# Side-chain replacements in a nanobody against a Neptunitalea chrysea protein

The target was the secretion system C-terminal sorting domain-containing protein from Neptunitalea chrysea.

Target sequence, possibly a single domain: MNISQLHTPINYSSDCALGVDVVEGNQTIAVYPNPTSNFITIDTPMDIDYIELYDLTGRKLNTFYTGFEKLPLDCAKGTYLLKMYASVLETKKVVVR

Starting nanobody (VHH) binder, numbered sequentially along the chain: EVQLVESGGGVVQPGGSLRLSCAASGSFSSINVMAWYRQAPGKQRELVALILGPDITQSADSVKGRFTISRVNAKDTVYLQMNSLRPEDTALYYCYMLDFGYRDVDTYWGQGTLVTVSS

Here is the predicted structure of the unmutated complex.
């Protein structure tokens, strides 16, 4: 499949594909299934405040505040980026308090 | 604090080829999208092609099969190989970065390099 349009999803698999797992601090965040057709699971020991979903042109498509064990993805086929904000930035212990 | 410097623009006859380069410098994350946009006189700026990581690419229909975006694996340089150029490809070509940094999602633009396709 050749990539032909910048405003349409890239079809590497069935539906939605997530391009990147984000690592926060000393802990790992796993996202699966990837590719997916309808939902993803965010598997991490970290406390996540929220997750932002972006397309590759930088447009924010959604923000998720809960339900990370089964996030519904209602998006066209393509590659997307998740940016995950964790409260455990523990670096300053500010988050712990 | 990201600087993007384009080069490789010039004047070429229809059917010719040019290769644009964009060198990124400064502080940016490993998770970034680099892209080429273009703006012809009297037109809005439009996306030409983008690349995430080494091999996830998208390009505009108008350049499909003629333009190829690529990225040097160990360097922060992105290329646009432009083949079979047409007069309608005449534009100022801008390098762009969408940086998914630790706290912010930031965007950066280069100053542009002019491509003129004429006889």
């Amino acid at each position: 499949m050749n990539i032909s349009q910048l405003h349409t999803p890239i079809n590497y698999s069935s539906d939605c594909a997530l391009g990147v797992d984000v690592v926060e601090g000393n802990q790992t965040i796993a996202v699966y299934p990837n590719p997916t057709s309808n939902f993803i699971t965010i598997d991490t020991p970290m406390d996540i405040d929220y997750i932002e979903l972006y397309d590759l042109t930088g447009r924010k498509l959604n923000t998720f505040y809960t339900g990370f064990e089964k996030l519904p993805l209602d998006c066209a086929k393509g590659t997307y980026l998740l940016k995950m904000y964790a409260s455990v930035l523990e670096t300053k212990k500010v988050v712990v308090r | 604090e990201v600087q993007l410097v384009e080069s490789g623009g010039g004047v070429v006859q229809p059917g010719g080829s040019l290769r644009l380069s964009c060198a990124a410098s400064g502080s940016f994350s490993s998770i970034n999208v680099m892209a080429w946009y273009r703006q012809a006189p009297g037109k809005q700026r439009e996306l030409v092609a983008l690349i995430l990581g080494p091999d996830i690419t998208q390009s505009a229909d108008s350049v499909k099969g003629r333009f190829t975006i690529s990225r040097v694996n160990a360097k922060d340089t992105v290329y646009l190989q432009m083949n079979s150029l047409r007069p309608e490809d005449t534009a100022l070509y801008y390098c762009y970065m969408l940086d998914f940094g630790y706290r912010d999602v930031d965007t950066y633009w280069g100053q542009g390099t002019l491509v003129t396709v004429s006889s």

All structures and binding outcomes here were predicted by computation, and none was measured in an assay.

## CDR2 and CDR3 around the target's D55–G58 loop

Trial 1 made the replacement L50Y in the binder's CDR2, where leucine had rested against target L56. The variant was predicted to bind worse than the starting design, which remained the template, the best design so far. Y50 reached target L56 and T79, but the binder shifted and its I56 lost contact with T79. The larger ring probably did not fit without moving its neighbours.

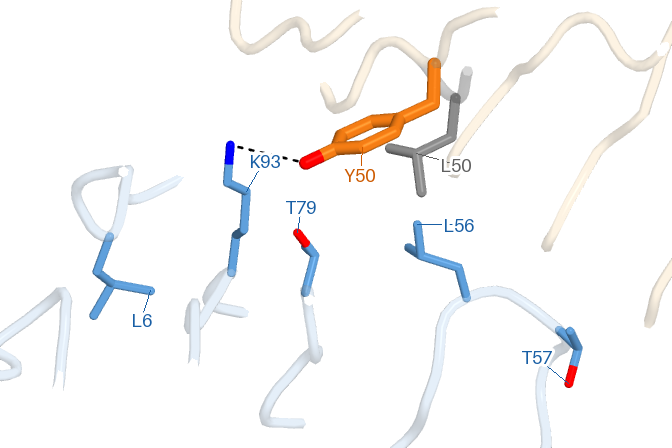
L50Y, with the old side chain in gray, the new one in orange, and target residues including L56, T57 and T79 in blue. Each close-up shows one of several predicted models, with close polar atoms joined by dashes; the description keeps to bonds found in a majority of the models.

Trial 2 combined L98H+G101A in CDR3. L98 had lain against target T57 and G58, and the G101 backbone had hydrogen-bonded to target K83. The pair was predicted to bind better and became the template. The binder adopted a different pose, in which H98 only grazed target G58 and A101 brushed target L89 and T91. The gain may have come from this repositioning, and neither replacement could be credited alone.

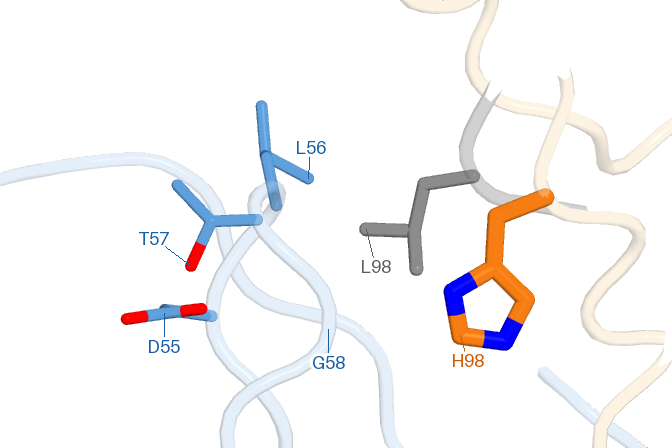
L98H beside target D55, L56, T57 and G58.

Trial 3 applied L50Y+R103K. In the new template, L50 touched target L56 and T57, while R103 of CDR3 lay along target Y85 and L89 and hydrogen-bonded to the backbone of A86. A far weaker binder was expected. The variant could not be placed reliably on the target, so its contacts were unknown. Crowding by tyrosine and loss of arginine's broad, hydrogen-bonding tip were both plausible causes.

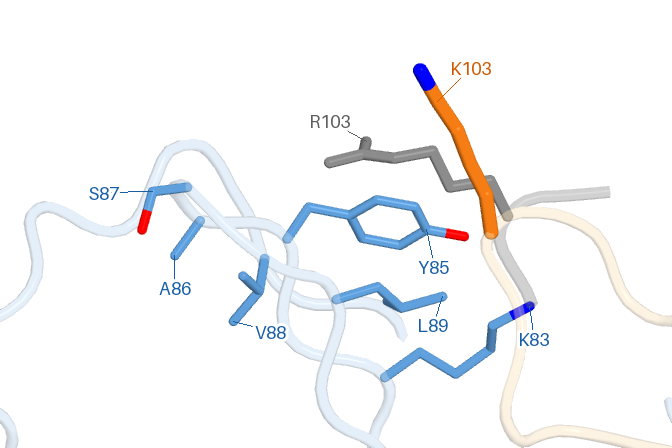
R103K, overlaid on the template's pose, near target Y85, A86 and L89.

## CDR1, CDR3 and the target's L81–K92 stretch

Trial 4 introduced I31D in CDR1, where isoleucine had contacted the target strand residues L81, T91 and K92. Predicted binding was far worse, and no dependable pose emerged. Despite the nearby lysine, this patch probably needed a nonpolar partner, since a carboxylate is costly to strip of water beside a leucine.

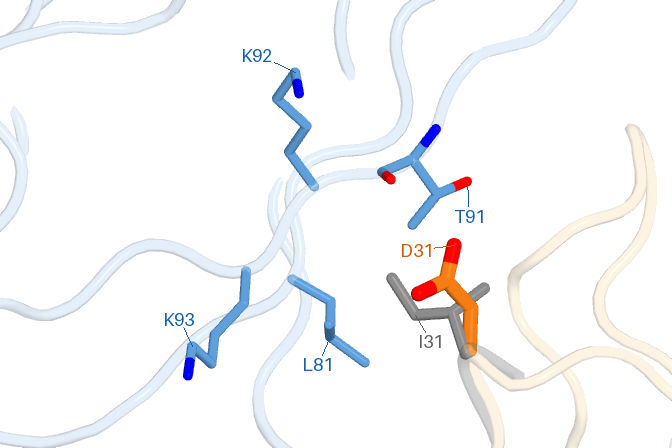
I31D, overlaid on the template's pose, with target L81, T91, K92 and K93.

In trial 5, R103G removed the side chain that had engaged target Y85, A86 and L89. This design was expected to be a weaker binder. G103 made a backbone hydrogen bond to target Y85, but the pose moved, and binder I31, L52 and I56 lost their contacts with target T91, K93 and T79, respectively. The arginine therefore seemed to help hold the whole binder in position.

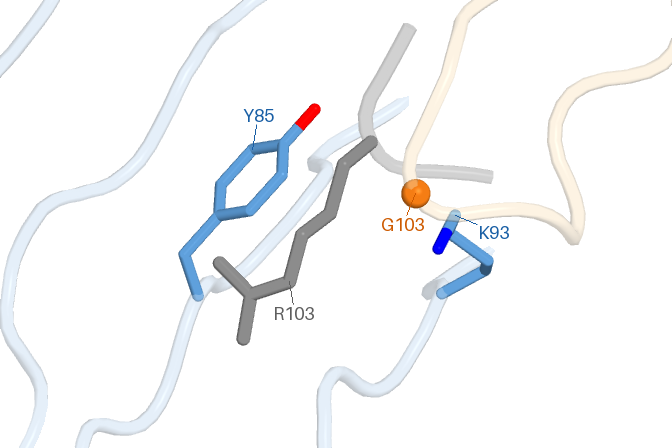
R103G with target Y85 and K93, the earlier binder overlaid on the new pose.

## The target's strand surface around T79 and L81

Trial 6 placed I56D in CDR2, at a residue that had leaned on target T79 and K93. The variant was predicted to bind better and was carried forward as the template. D56 kept the T79 contact and added a hydrogen bond to it and a salt bridge with K93, although binder Q58 parted from target L56. An acidic group probably suited the hydroxyl and amine of this site better than a hydrocarbon did.

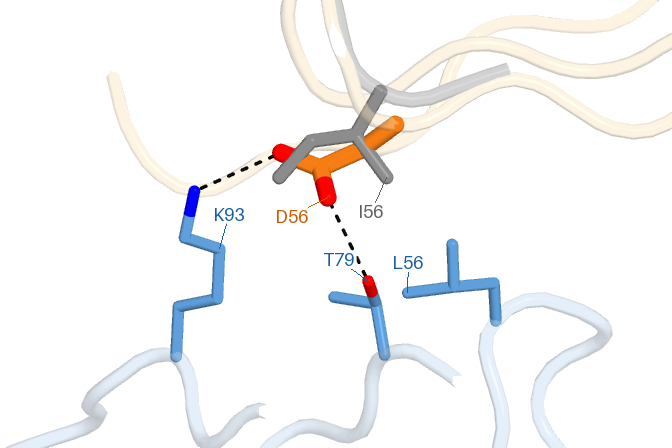
I56D with target L56, T79 and K93, the earlier binder overlaid on the new pose.

Trial 7 joined I31W+F100Y. In this template I31 touched target T91, while F100 of CDR3 sat against target Y54, G58 and L81 and made a backbone hydrogen bond to T91. The combination was predicted to bind worse. W31 spread across target L81, T91, K92 and K93. Y100 kept the ring contacts, hydrogen-bonded to the backbone of target D55, L56 and G58, and switched its own backbone bond to target K83. These added contacts did not explain the decline, which could have come from either replacement.

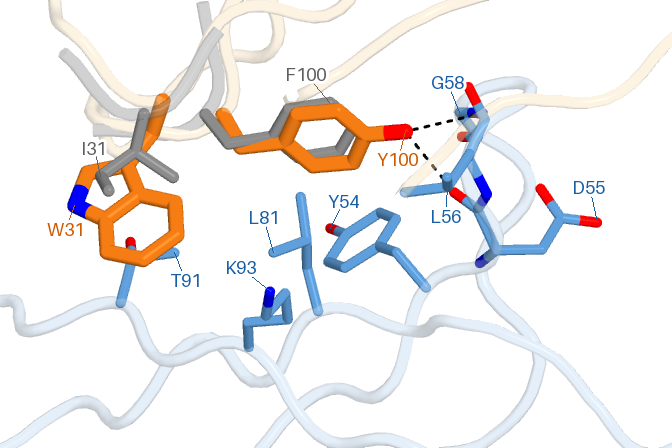
I31W+F100Y among target Y54, G58, L81, T91 and K93.

Trial 8, D56E, lengthened the acid that had bonded to target T79 and K93. Expected binding was about the same, and the template kept D56. E56 retained the contact and hydrogen bond with T79 but not the salt bridge, and binder I31 gained contacts with target L81 and K92. The T79 hydrogen bond, or simply a negative charge in this region, may thus have mattered more than a direct ion pair.

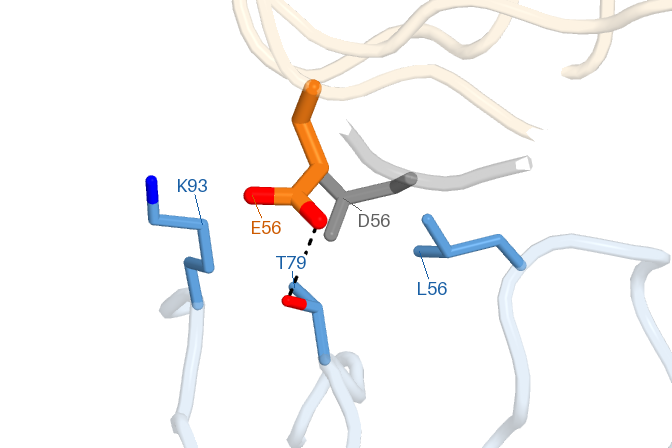
D56E next to target L56, T79 and K93.

## CDR1 at the rim of the interface

Trial 9 made S27Y+S30L at CDR1 serines that had no persistent contact with the target. The result was expected to be a much weaker binder. Y27 still found no stable partner, L30 only skimmed target V23, binder H98 gained contact with target G58, and binder R103 lost target Y85. These small changes did not account for so large a drop; the bulkier residues may have disturbed the shape of CDR1.

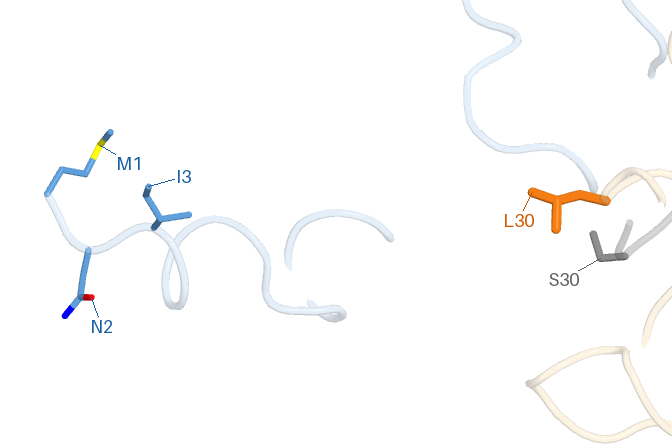
S30L with target M1, N2 and I3.

## CDR3 and CDR2 across the target's strands

Trial 10, F100G, took away the ring that had rested on target Y54, G58 and L81. The variant was predicted to bind far worse. No trustworthy arrangement of the complex was found. Glycine presumably left this nonpolar patch uncovered and also made CDR3 more flexible.

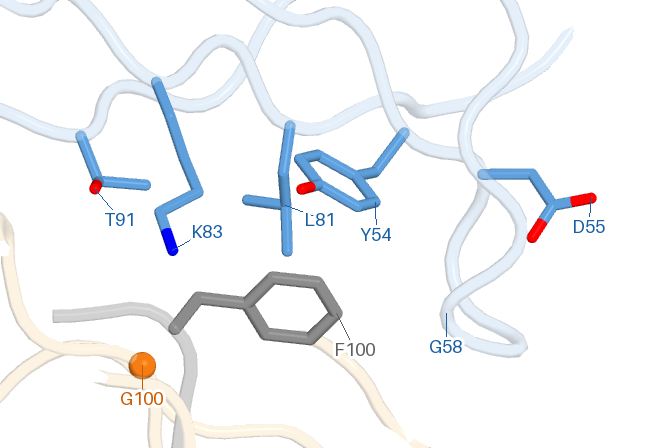
F100G, overlaid on the template's pose, with target Y54, G58 and L81.

Trial 11 introduced L52F in CDR2, where leucine had touched target L56 and K93. Predicted binding was essentially unchanged, so L52 stayed in the template. F52 preserved those contacts and also reached target L81. The site appeared to have room for a larger nonpolar group without rewarding it.

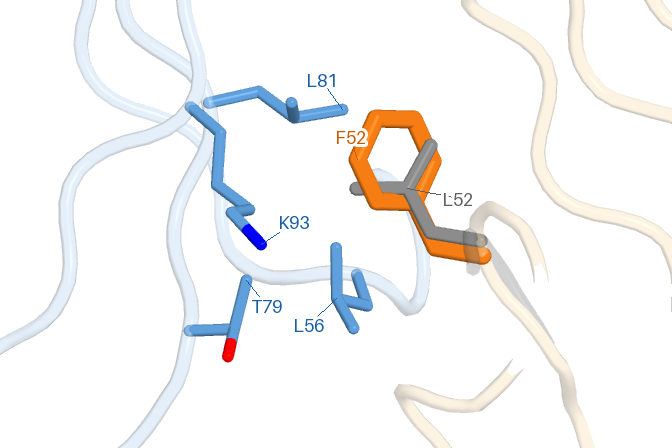
L52F near target L56, L81 and K93.

In trial 12, F100K put a charged chain in place of the ring facing target Y54, G58 and L81. A much weaker binder was expected, and its position on the target could not be established. Lysine offers no flat face, and burying its charge on this patch was probably unfavorable.

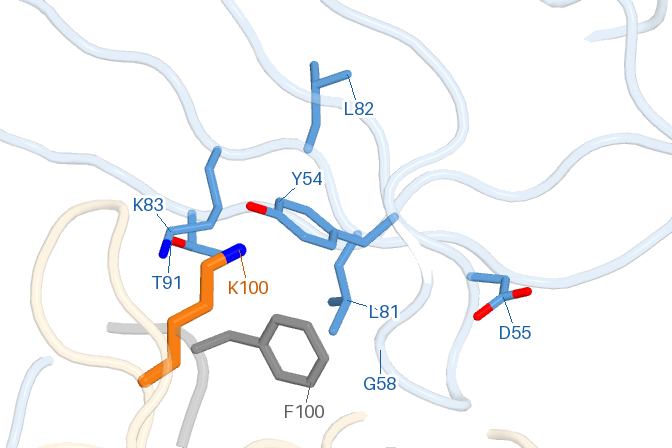
F100K, overlaid on the template's pose, with target Y54, L81 and K83.

Trial 13 made A101T at a CDR3 residue in light contact with target L89 and T91. This variant was predicted to bind far worse. T101 touched the same residues just as lightly, and binder F100 gained a contact with target T91, so the contacts offered no explanation. A β-branched side chain may have strained the loop where glycine and alanine had fitted.

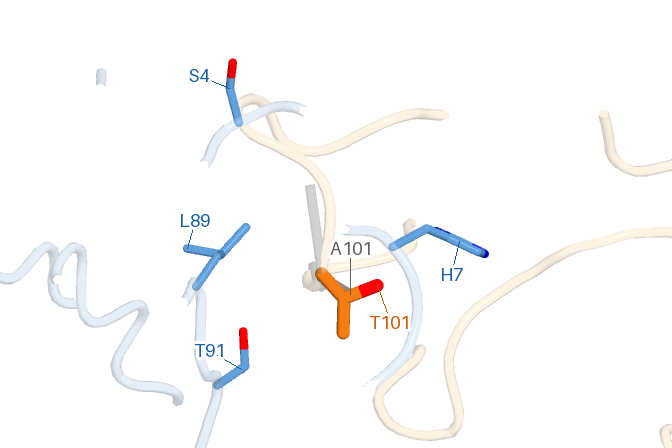
A101T with target S4, H7, L89 and T91.

Trial 14, F100M, exchanged the ring over target Y54, G58 and L81 for a flexible nonpolar chain. Binding was predicted to be much worse. M100 kept Y54, L81 and the backbone bond to target T91 but no longer reached G58, which binder H98 now contacted. Together with the glycine and lysine variants, this suggested that the site needed an aromatic ring's shape as well as its hydrophobicity.

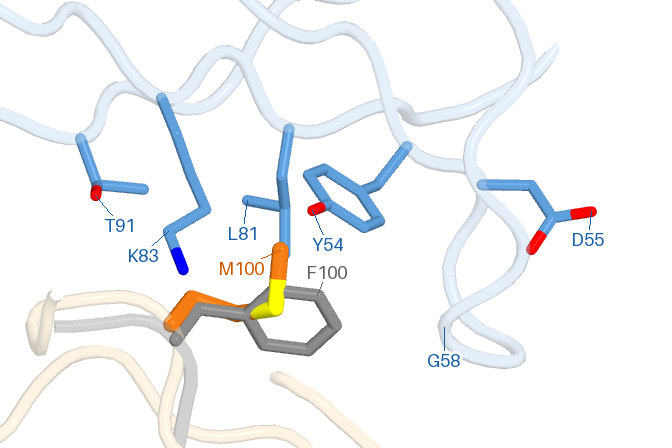
F100M beside target Y54, G58, L81 and T91.

Trial 15 applied Y102A to a CDR3 residue whose backbone had hydrogen-bonded to target K83. The variant was expected to bind about as well as the template and was not kept. A102 made only glancing contact with target K83 and L89, and binder R103 lost target Y85. Neither the tyrosine ring nor that hydrogen bond appeared essential.

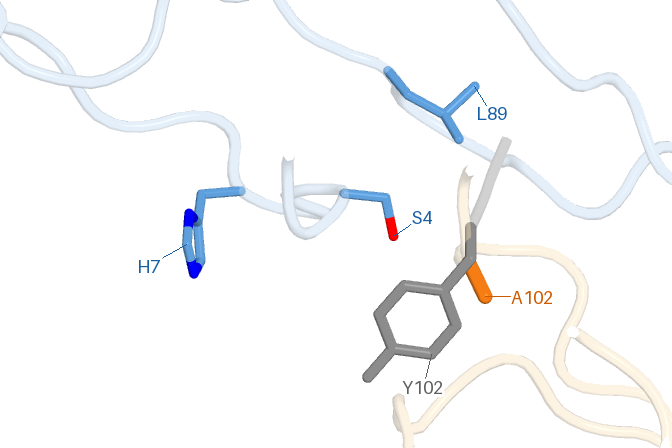
Y102A with target S4, H7 and L89.

Trial 16, L52D, changed the CDR2 leucine lying against target L56 and K93. It was expected to give a far weaker binder. D52 still touched both and formed a salt bridge with K93, while binder D56 lost its own. Because D56E had given up that bridge harmlessly, the likelier cost was a charge placed against target L56 and near another acid, at a site where leucine and phenylalanine had both served.

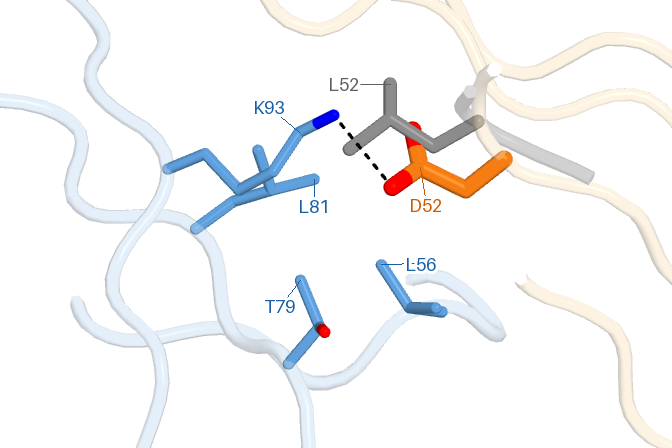
L52D among target L56, T79, L81 and K93.

## The CDR3 flank and the CDR2 contact with target L56

Trial 17 made D106N at a CDR3 position with no lasting target contact. The variant was predicted to bind better and became the template. N106 also made no lasting contact, so direct interactions did not explain the gain. Removing the negative charge may have altered the loop's conformation or its longer-range electrostatics.

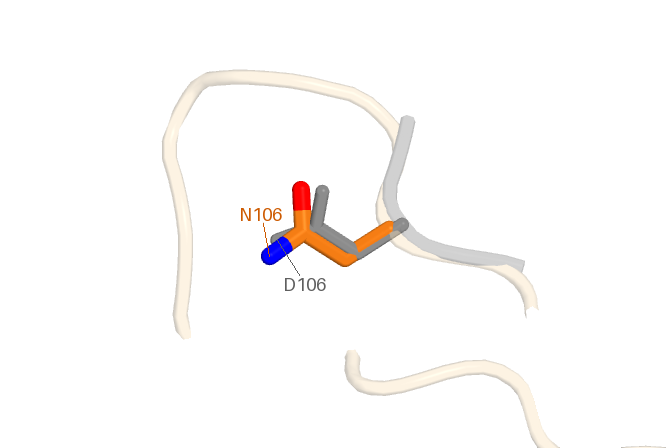
D106N, with no target residue close enough to be drawn.

Trial 18 introduced L50D, where the binder's leucine had covered target L56 and T57. Predicted binding was far worse. D50 kept only the L56 contact, and the pose shifted. Taken with L50Y, this suggested that the target loop preferred a medium-sized nonpolar partner to either a charge or a large ring.

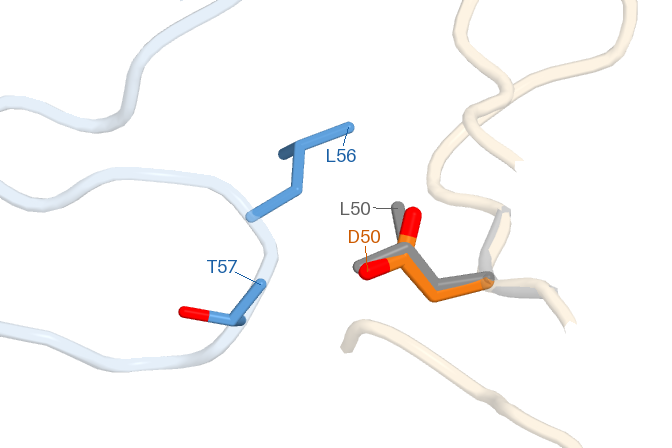
L50D with target L56 and T57, the earlier binder overlaid on the new pose.

## The interface as a whole

The best design was that of trial 17, which carried I56D+L98H+G101A+D106N and was predicted to bind far better than the starting nanobody.

Final sequence: EVQLVESGGGVVQPGGSLRLSCAASGSFSSINVMAWYRQAPGKQRELVALILGPDDTQSADSVKGRFTISRVNAKDTVYLQMNSLRPEDTALYYCYMHDFAYRDVNTYWGQGTLVTVSS

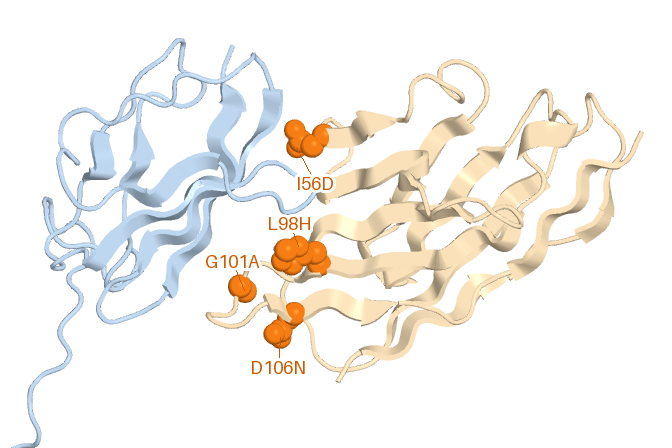
The final complex, with the target in pale blue, the binder in pale orange and the side chains of I56D+L98H+G101A+D106N as orange spheres.

In the confidently modelled final complex, binder V33, L50 and L52 gathered around target L56, I31 lay on target L81, T91 and K92, and F100 covered target Y54, G58 and L81. Polar links ran from binder D56 to target T79 and K93, from the F100 and Y102 backbones to target T91 and K83, respectively, and from R103 to the backbone of target A86.

The predictions favored a binder with phenylalanine at 100, leucine at 50, leucine or phenylalanine at 52 and isoleucine at 31, supported by an acid at 56 and by arginine at 103 along target Y85 and L89. They also favored H98 with A101, tested only as a pair, and asparagine over aspartate at 106, while position 102 tolerated alanine. They disfavored aspartate at 31, 50 or 52, loss of the ring at 100, tyrosine at 50, threonine at 101, glycine at 103, and the paired enlargements I31W+F100Y and S27Y+S30L. Overall, predicted binding depended less on adding contacts than on keeping well-fitted nonpolar side chains against the target's Y54, L56 and L81 and placing an acid beside its T79 and K93.